Fitting a small helical binder to a VapC family toxin

How do you hold on to a protein surface where greasy side chains lie right beside charged and polar ones? A binder has to cover the first kind without crowding them, and offer the second kind partners worth giving up water for. That is the problem posed by this site on a VapC family toxin from a type II toxin-antitoxin system of Pseudomonadota.

Here is the target: MLKMTSKAILDTHTFLWFVGGNKAELNQKNISDIEQYANNHSLYLSAISLWEISMLAKKGRITLEIPCLKWIDQAPQMPGLELVPLTPAIAVESAFLPGDFHGDPTDRMIVATARVIQATLITRDVKIINYGQQGYMQTAPL

And here is our starting design, a 65-residue minibinder: QKLAKWEFLAEIYKELQKVSSNASPEELEKLRRKLPRFILRFGLGKASEDDEEDVEEVLEFLRRQ

Predicted starting complex, target first:
């Protein structure tokens, strides 16, 4: 729970909880912190999260009430949110993450995004939180 | 059909973006932040009564423009 970075990036489930208004998963402090990053135009989402959301919808793990592409096109237009593409630097960083991180490819890409843009990753993922505690990145556990 | 309502909400947001920055700028900014979040919640099937009240607030604001 460090407020020292000026930027935050959400992992995929945190983004879904935030935009969906899931108060069972996000308490009021979580919501206020994310809103403050958005208000300061310093909230980020990896483009790989859009792919993950599409796969969740395909698998029936979430239900979209409208065609998937329409929802996905709208998601990065949220004010104060910036979508981060998979740049060459992020792609390389995801393959060469320091230390011993055993996340799946999408976790590695999101962690690499956070590292390259120097953002705090807001997450409940224990593997990512432990990686941050080892000093490899900043995390804000939910 | 949910798609028709979603398209209506998206069009309302486009109209809100066209409003002059000189017309009630604090209210305009508040509404411009609220409506996109509702659009995303609506698409997830998670819209609430508070969200519907926010839509009515946007419509009334636009009528005053």
């Amino acid at each position: 729970m460090l407020k020292m970075t000026s930027k935050a990036i959400l992992d995929t489930h945190t983004f879904l909880w935030f935009v969906g208004g899931n108060k069972a998963e996000l308490n009021q402090k979580n919501i206020s912190d994310i809103e403050q990053y958005a208000n300061n135009h310093s909230l980020y989402l990896s483009a790989i999260s859009l792919w993950e959301i599409s796969m969740l919808a395909k698998k029936g793990r979430i239900t979209l009430e409208i065609p998937c592409l329409k929802w996905i096109d709208q998601a990065p237009q949220m004010p104060g949110l910036e979508l981060v593409p998979l740049t060459p630097a992020i792609a390389v960083e995801s393959a060469f993450l320091p230390g011993d991180f055993h996340g799946d490819p999408t976790d590695r890409m999101i962690v690499a995004t956070a590292r390259v843009i120097q953002a705090t990753l807001i997450t409940r993922d224990v593997k990512i939180i432990n990686y941050g505690q080892q000093g490899y990145m900043q995390t804000a556990p939910l | 059909q949910k798609l028709a309502k979603w398209e209506f909400l998206a069009e309302i947001y486009k109209e809100l973006q066209k409003v002059s920055s000189n017309a009630s700028p604090e209210e305009l900014e508040k509404l411009r932040r609220k409506l996109p979040r509702f659009i995303l919640r609506f698409g997830l099937g998670k819209a609430s009564e508070d969200d519907e009240e926010d839509v009515e607030e946007v419509l009334e604001f636009l009528r005053r423009q």

Every structure and outcome we will discuss is a model's prediction, plausible but untested by experiment. Each step makes a pair of substitutions in the binder and compares the result with the reference, the best design so far.

We begin with F42L+K46H. The binder's F42, in helix 2, only grazes target E65, while its loop residue K46 rests against target G20. Against the target, this variant is predicted to perform worse than the reference. L42 remains at the margin, H46 hardly reaches G20, and the binder's L3 picks up target I66. Histidine's shorter reach may matter, but these small shifts explain little. We keep the starting design.

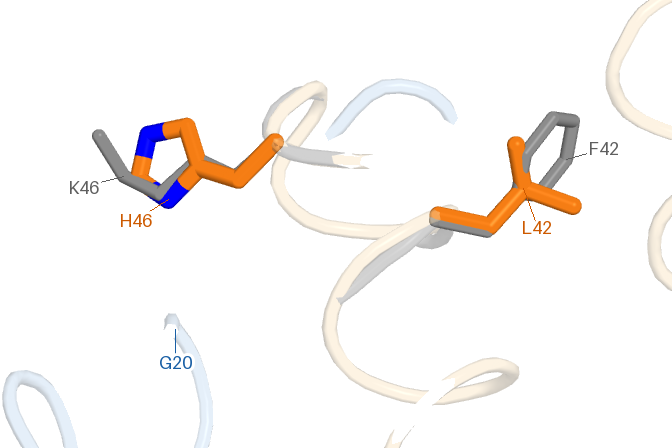
F42L+K46H near target G20, with old side chains in gray, new ones in orange and target residues in blue. These views use one predicted model apiece and draw its polar contacts as dashes; some don't hold up in repeat predictions, and the text doesn't count them.

Next comes L3P+R32E. In helix 1, L3 leans on target K70; in helix 2, R32 just brushes target P79. Predicted binding deteriorates sharply. P3 loses K70 and only skims target E65 and I66, while E32 stays peripheral. Proline may cost both a contact and some helical order, though the charge reversal at 32 could also contribute.

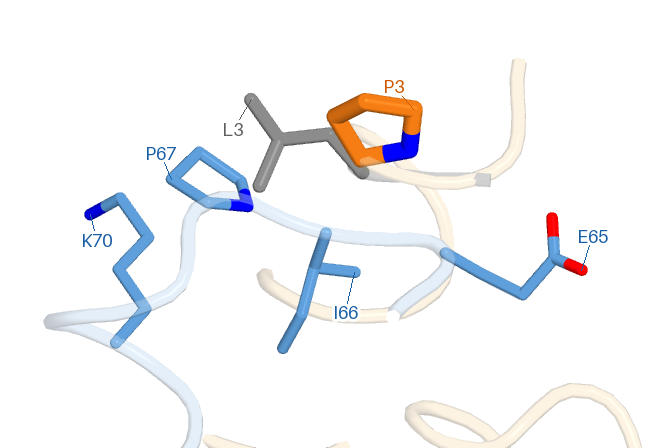
L3P, with target E65, I66, P67 and K70.

Now consider K2P+P36K. K2, at the start of helix 1, touches target E65, and P36, within helix 2, touches target P79. This variant may well bind more tightly than the reference, the model says. P2 keeps the E65 contact. K36 hydrogen-bonds to target Q74 and lies along Q77, M78 and P79. Binder E29 gains target H41, by a hydrogen bond, and P79, although a few contacts elsewhere lapse. Proline generally suits the start of a helix better than its middle, and lysine offers a long nonpolar stem with a polar tip, so either substitution could help. Both go into the new reference.

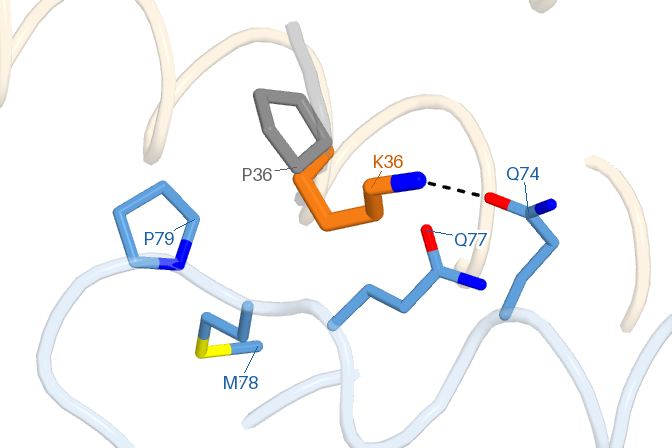
P36K, with target Q74, Q77, M78 and P79.

The binder is then changed by E29D+R41P, both in helix 2. E29 holds target H41 and P79, as we just saw, and R41 touches target G20 and hydrogen-bonds to the backbone of V19. What follows in the prediction is severe impairment. The model cannot place this binder reliably, so we have no new contacts to read. Proline lacks the amide hydrogen a helix relies on and may distort helix 2; the shorter aspartate may also fall short of its partner.

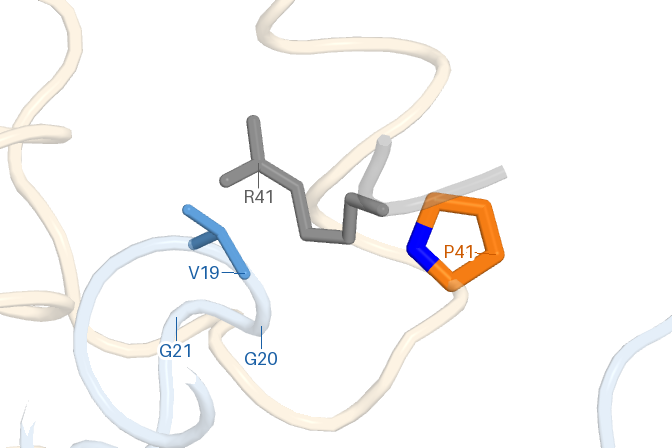
R41P, with the variant laid onto the earlier design's pose beside target V19, G20 and G21.

Take K36N+G43M. K36 spans target Q74 and Q77 through P79, and G43, in helix 2, makes a backbone-to-backbone hydrogen bond with target E65. For this variant, computed affinity declines steeply. N36 bonds to the Q74 backbone and touches M78, but lets go of Q77 and P79. M43 keeps the backbone bond and presses against target I66, W71 and Q74, while binder W6 loses Q74 and binder R33 loses its salt bridge to target E35. The methionine may be wedging into a gap too narrow for it.

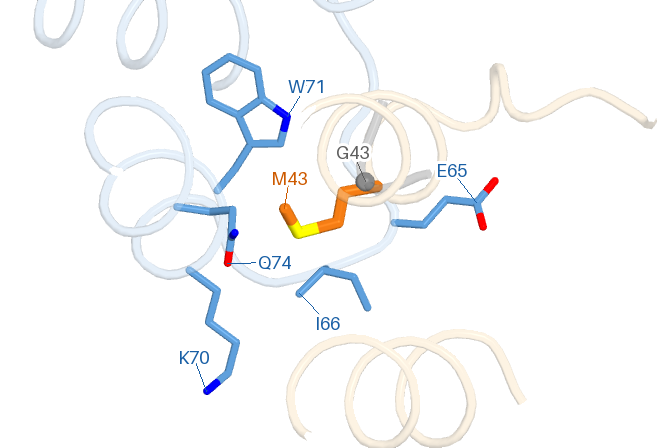
G43M, with target E65, I66, K70, W71 and Q74.

Our next step is F42N+K46H, where the old residues now only skim target E65 and G20, respectively. If you make these substitutions, binding is expected to go down. The new residues are just as marginal, and binder W6 and L44 even gain target W71 and L64. The contacts do not explain the loss. As in the first step, F42 goes and H46 arrives together, so we cannot separate them.

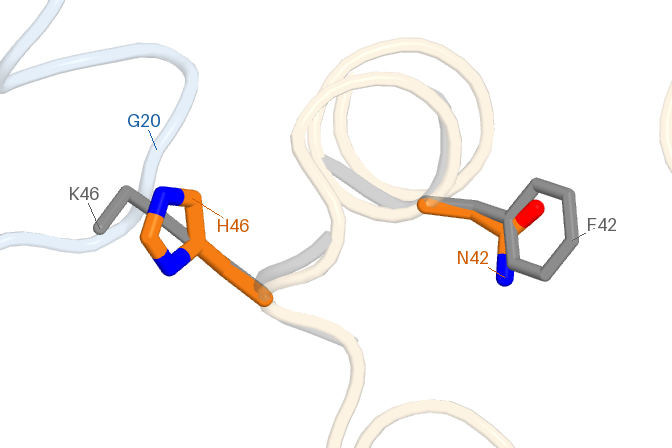
F42N+K46H, near target G20.

We turn to L3E+R41K. L3 lies against target K70, and R41 touches target G20 and bonds to the V19 backbone. Against the target, the variant is predicted to perform better than the reference. E3 forms a salt bridge with K70 and contacts target P67. K41 keeps G20 but gives up the hydrogen bond, and binder W6 trades target K70 for W71. Pairing an acid with the target's lysine is the likeliest benefit, though it is not tested alone. We carry both forward.

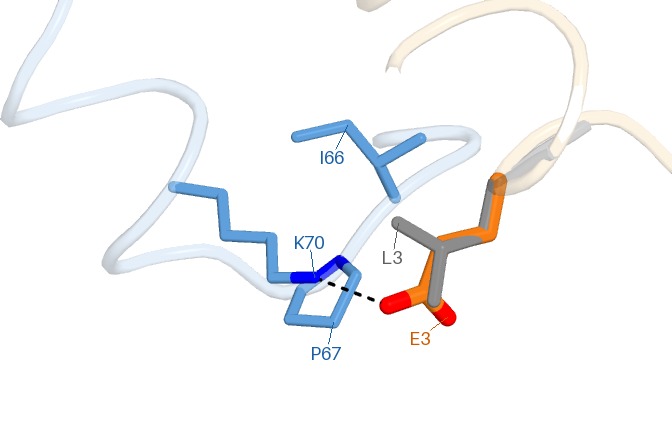
L3E, with target I66, P67 and K70.

Then comes E3S+Y13L, both in helix 1. E3 has its salt bridge to target K70 and its contact with P67; Y13 lightly brushes target Q77 and P79. Modelled binding deteriorates greatly. S3 finds no lasting partner, and L13 only grazes target Q74. Further off, binder E29 loses target H41 and binder R33 loses its salt bridge. Serine is short and uncharged, which fits the idea that the K70 pairing matters, but losing the tyrosine may hurt too.

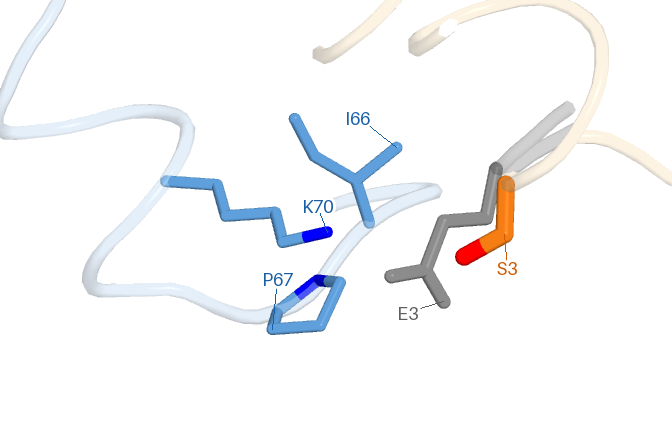
E3S, with target I66, P67 and K70.

What about L40Y+G43A? L40, in helix 2, nestles among target V19, W71, Q74 and A75, with a backbone hydrogen bond to W71, and G43 bonds to the target's E65 backbone. By the model's account, this variant may well bind far less tightly. Y40 reaches target M78 and bonds to the backbones of Q74 and A75, but loses W71, as does binder W6. A43 keeps its bond and meets target I66. Added bulk at either position probably upsets a close fit that new hydrogen bonds cannot make up for.

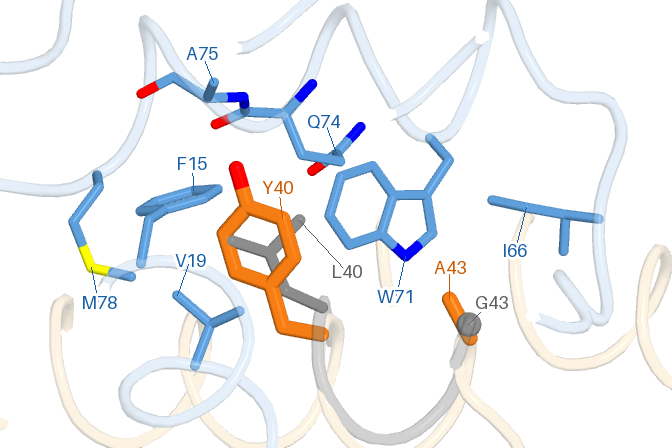
L40Y+G43A, with target V19, I66, W71, Q74, A75 and M78.

The binder is next changed by K30R+L40I. K30, in helix 2, has only a glancing contact with target N39, while L40 fills the hollow beside target W71. The predicted result is impairment. R30 has no stable contact. I40 retains leucine's partners and adds target M78, yet binder W6 loses W71 and binder E29 loses target H41. Isoleucine branches closer to the backbone, so it may seat the helix differently despite being the same size.

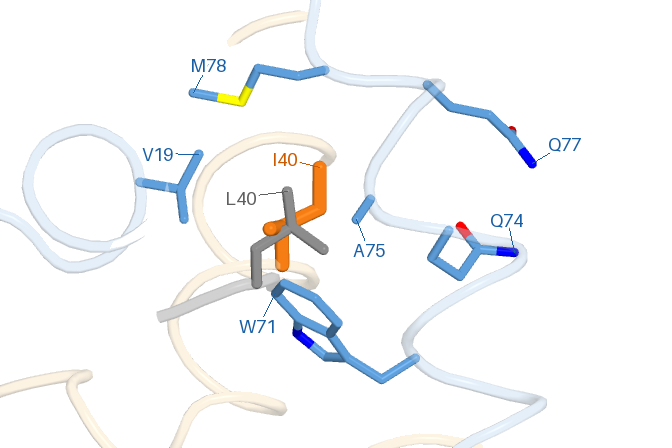
L40I, with target V19, W71, Q74, A75, Q77 and M78.

Now we try R37S+G43Y. R37, in helix 2, forms a salt bridge with target E35, touches F18 and M78, and bonds to the F18 backbone; G43 still bonds to target E65. For this variant, predicted affinity falls a long way. S37 loses the salt bridge and only skims target V19 and M78. Y43 keeps the backbone bond and lies against E65 and I66, while binder P2, E3 and W6 each lose a contact. We may be seeing both a lost charge pair and a ring that pushes helix 1 aside.

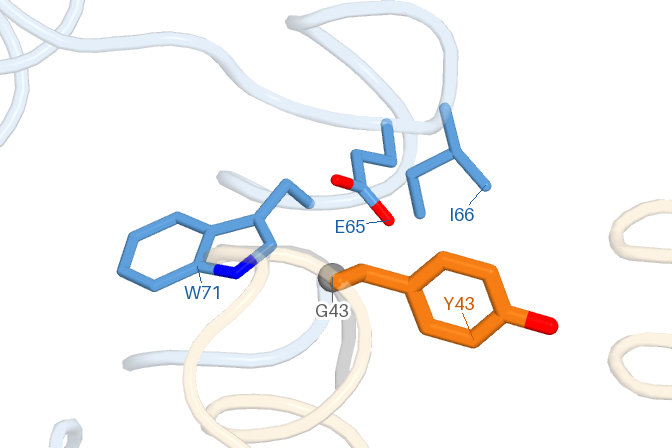
G43Y, with target E65, I66 and W71.

Consider P2K+R33W. P2 touches target E65. R33, in helix 2, forms a salt bridge with target E35, hydrogen-bonds to N39 and the P79 backbone, and lies against A38 and M78. Make these substitutions, and computed binding goes down sharply. K2 gains a salt bridge to E65. W33 covers target F18, A38, M78 and P79, but the arginine's polar bonds are gone, and binder E29 loses its partners too. This patch apparently needs charge and hydrogen bonding that tryptophan does not supply.

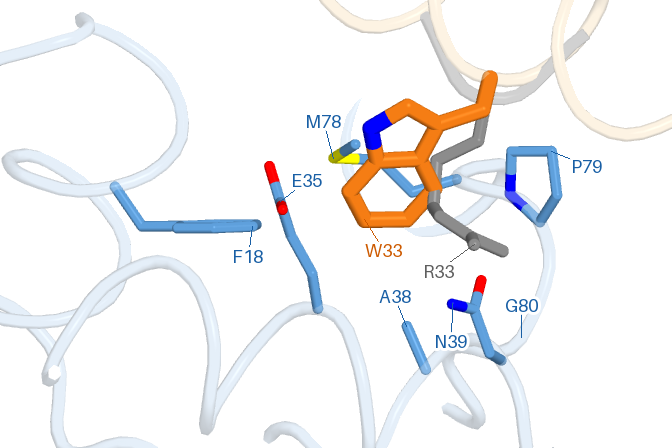
R33W, with target F18, E35, A38, N39, M78, P79 and G80.

We move to F42L+L44F. F42 grazes target E65, and L44, in helix 2, sits against target V19 and W71. This variant is predicted to perform much worse than the reference. L42 has no consistent contact. F44 keeps W71 but swaps V19 for target L64, while binder W6 loses W71 and binder P2 loses E65. The rigid ring may crowd this corner, although F42L also appeared in an earlier losing pair.

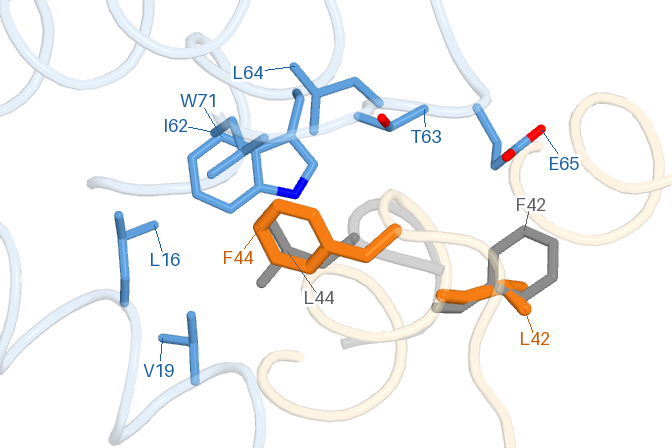
F42L+L44F, with target L16, V19, L64, E65 and W71.

With L40V+L44M, we alter two leucines that both touch target V19 and W71, with L40 also reaching Q74 and A75. Expected binding deteriorates. V40 no longer reaches Q74, M44 adds target G20, and binder R33 loses target E35 and M78. Valine probably underfills the hollow, and like isoleucine it branches early; methionine's share is unclear.

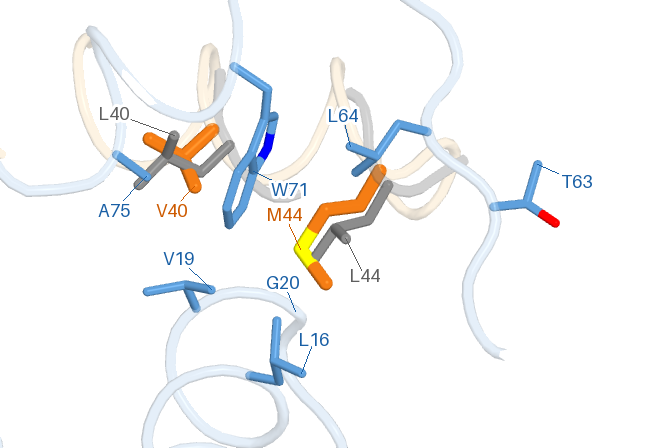
L40V+L44M, with target L16, V19, G20, L64, W71 and A75.

Next is A10L+R37K. A10, in helix 1, makes no sustained contact, while R37 engages target F18, E35 and M78. In the model, this variant may well bind more tightly than the reference. L10 now reaches target Q74. K37 keeps the salt bridge and the contacts with F18 and M78, giving up the backbone hydrogen bond. Leucine plausibly fills space that alanine leaves empty, while lysine preserves the charge pair. Both join the reference.

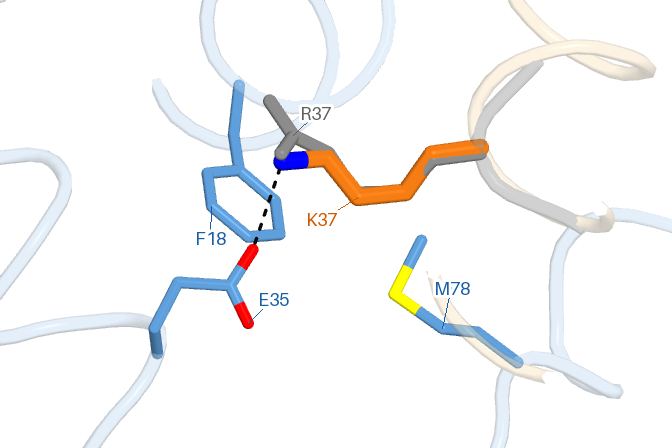
R37K, with target F18, E35 and M78.

The binder is now changed by L10F+L44F. L10 touches target Q74, and L44 touches target W71. What follows is a large predicted impairment. F10 spreads over target Q74, Q77 and M78, and F44 over L16, V19, L64 and W71, but binder E29 loses target H41 and P79. The rings may win local contacts by shifting the whole binder, which would fit the earlier result with F44.

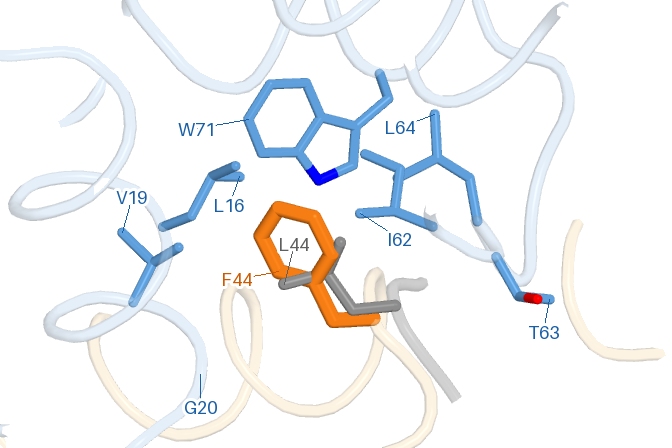
L44F, with target L16, V19, G20, I62, T63, L64 and W71.

The best design overall therefore carries K2P+L3E+A10L+P36K+R37K+R41K. It is predicted to bind far better than the start, and the model is confident in its interface.

Its sequence is: QPEAKWEFLLEIYKELQKVSSNASPEELEKLRRKLKKFILKFGLGKASEDDEEDVEEVLEFLRRQ

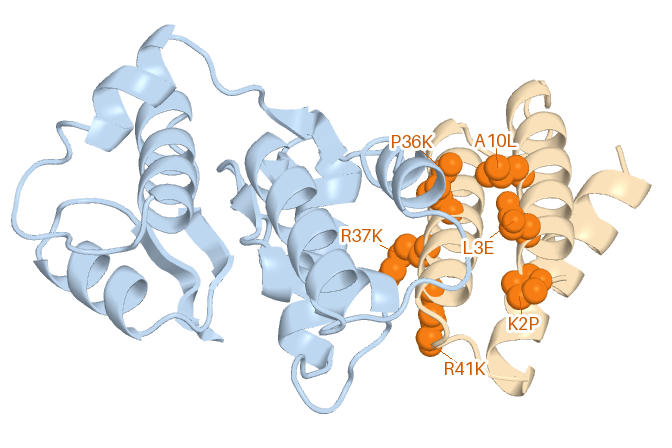
The final complex, with the target in pale blue, the binder in pale orange and side chains that differ from the start as orange spheres.

So what does this target want? Because the substitutions come in pairs, the lessons are inferences. At the centre, the predictions favor binder L40 and L44 against target W71, with W6 alongside, leucine at 10 against target Q74, and glycine at 43, where the two backbones meet.

Around that centre, they favor long, charged side chains: binder E3 and E7 for target K70, R33 and a positive residue at 37 for target E35, E29 for target H41, and K36 along target Q74 and Q77 through P79. Proline is accommodated at binder position 2, and lysine at 41.

They disfavor any side chain tried at 43, aromatic rings at 10, 33, 40 or 44, early branching at 40, proline at 3 or 41, and shortening the charged residues to serine, asparagine or aspartate. Replacing F42 never helps either, though it scarcely meets the target. Above all, the predictions favor a close fit with matched charges over simply touching more of the surface.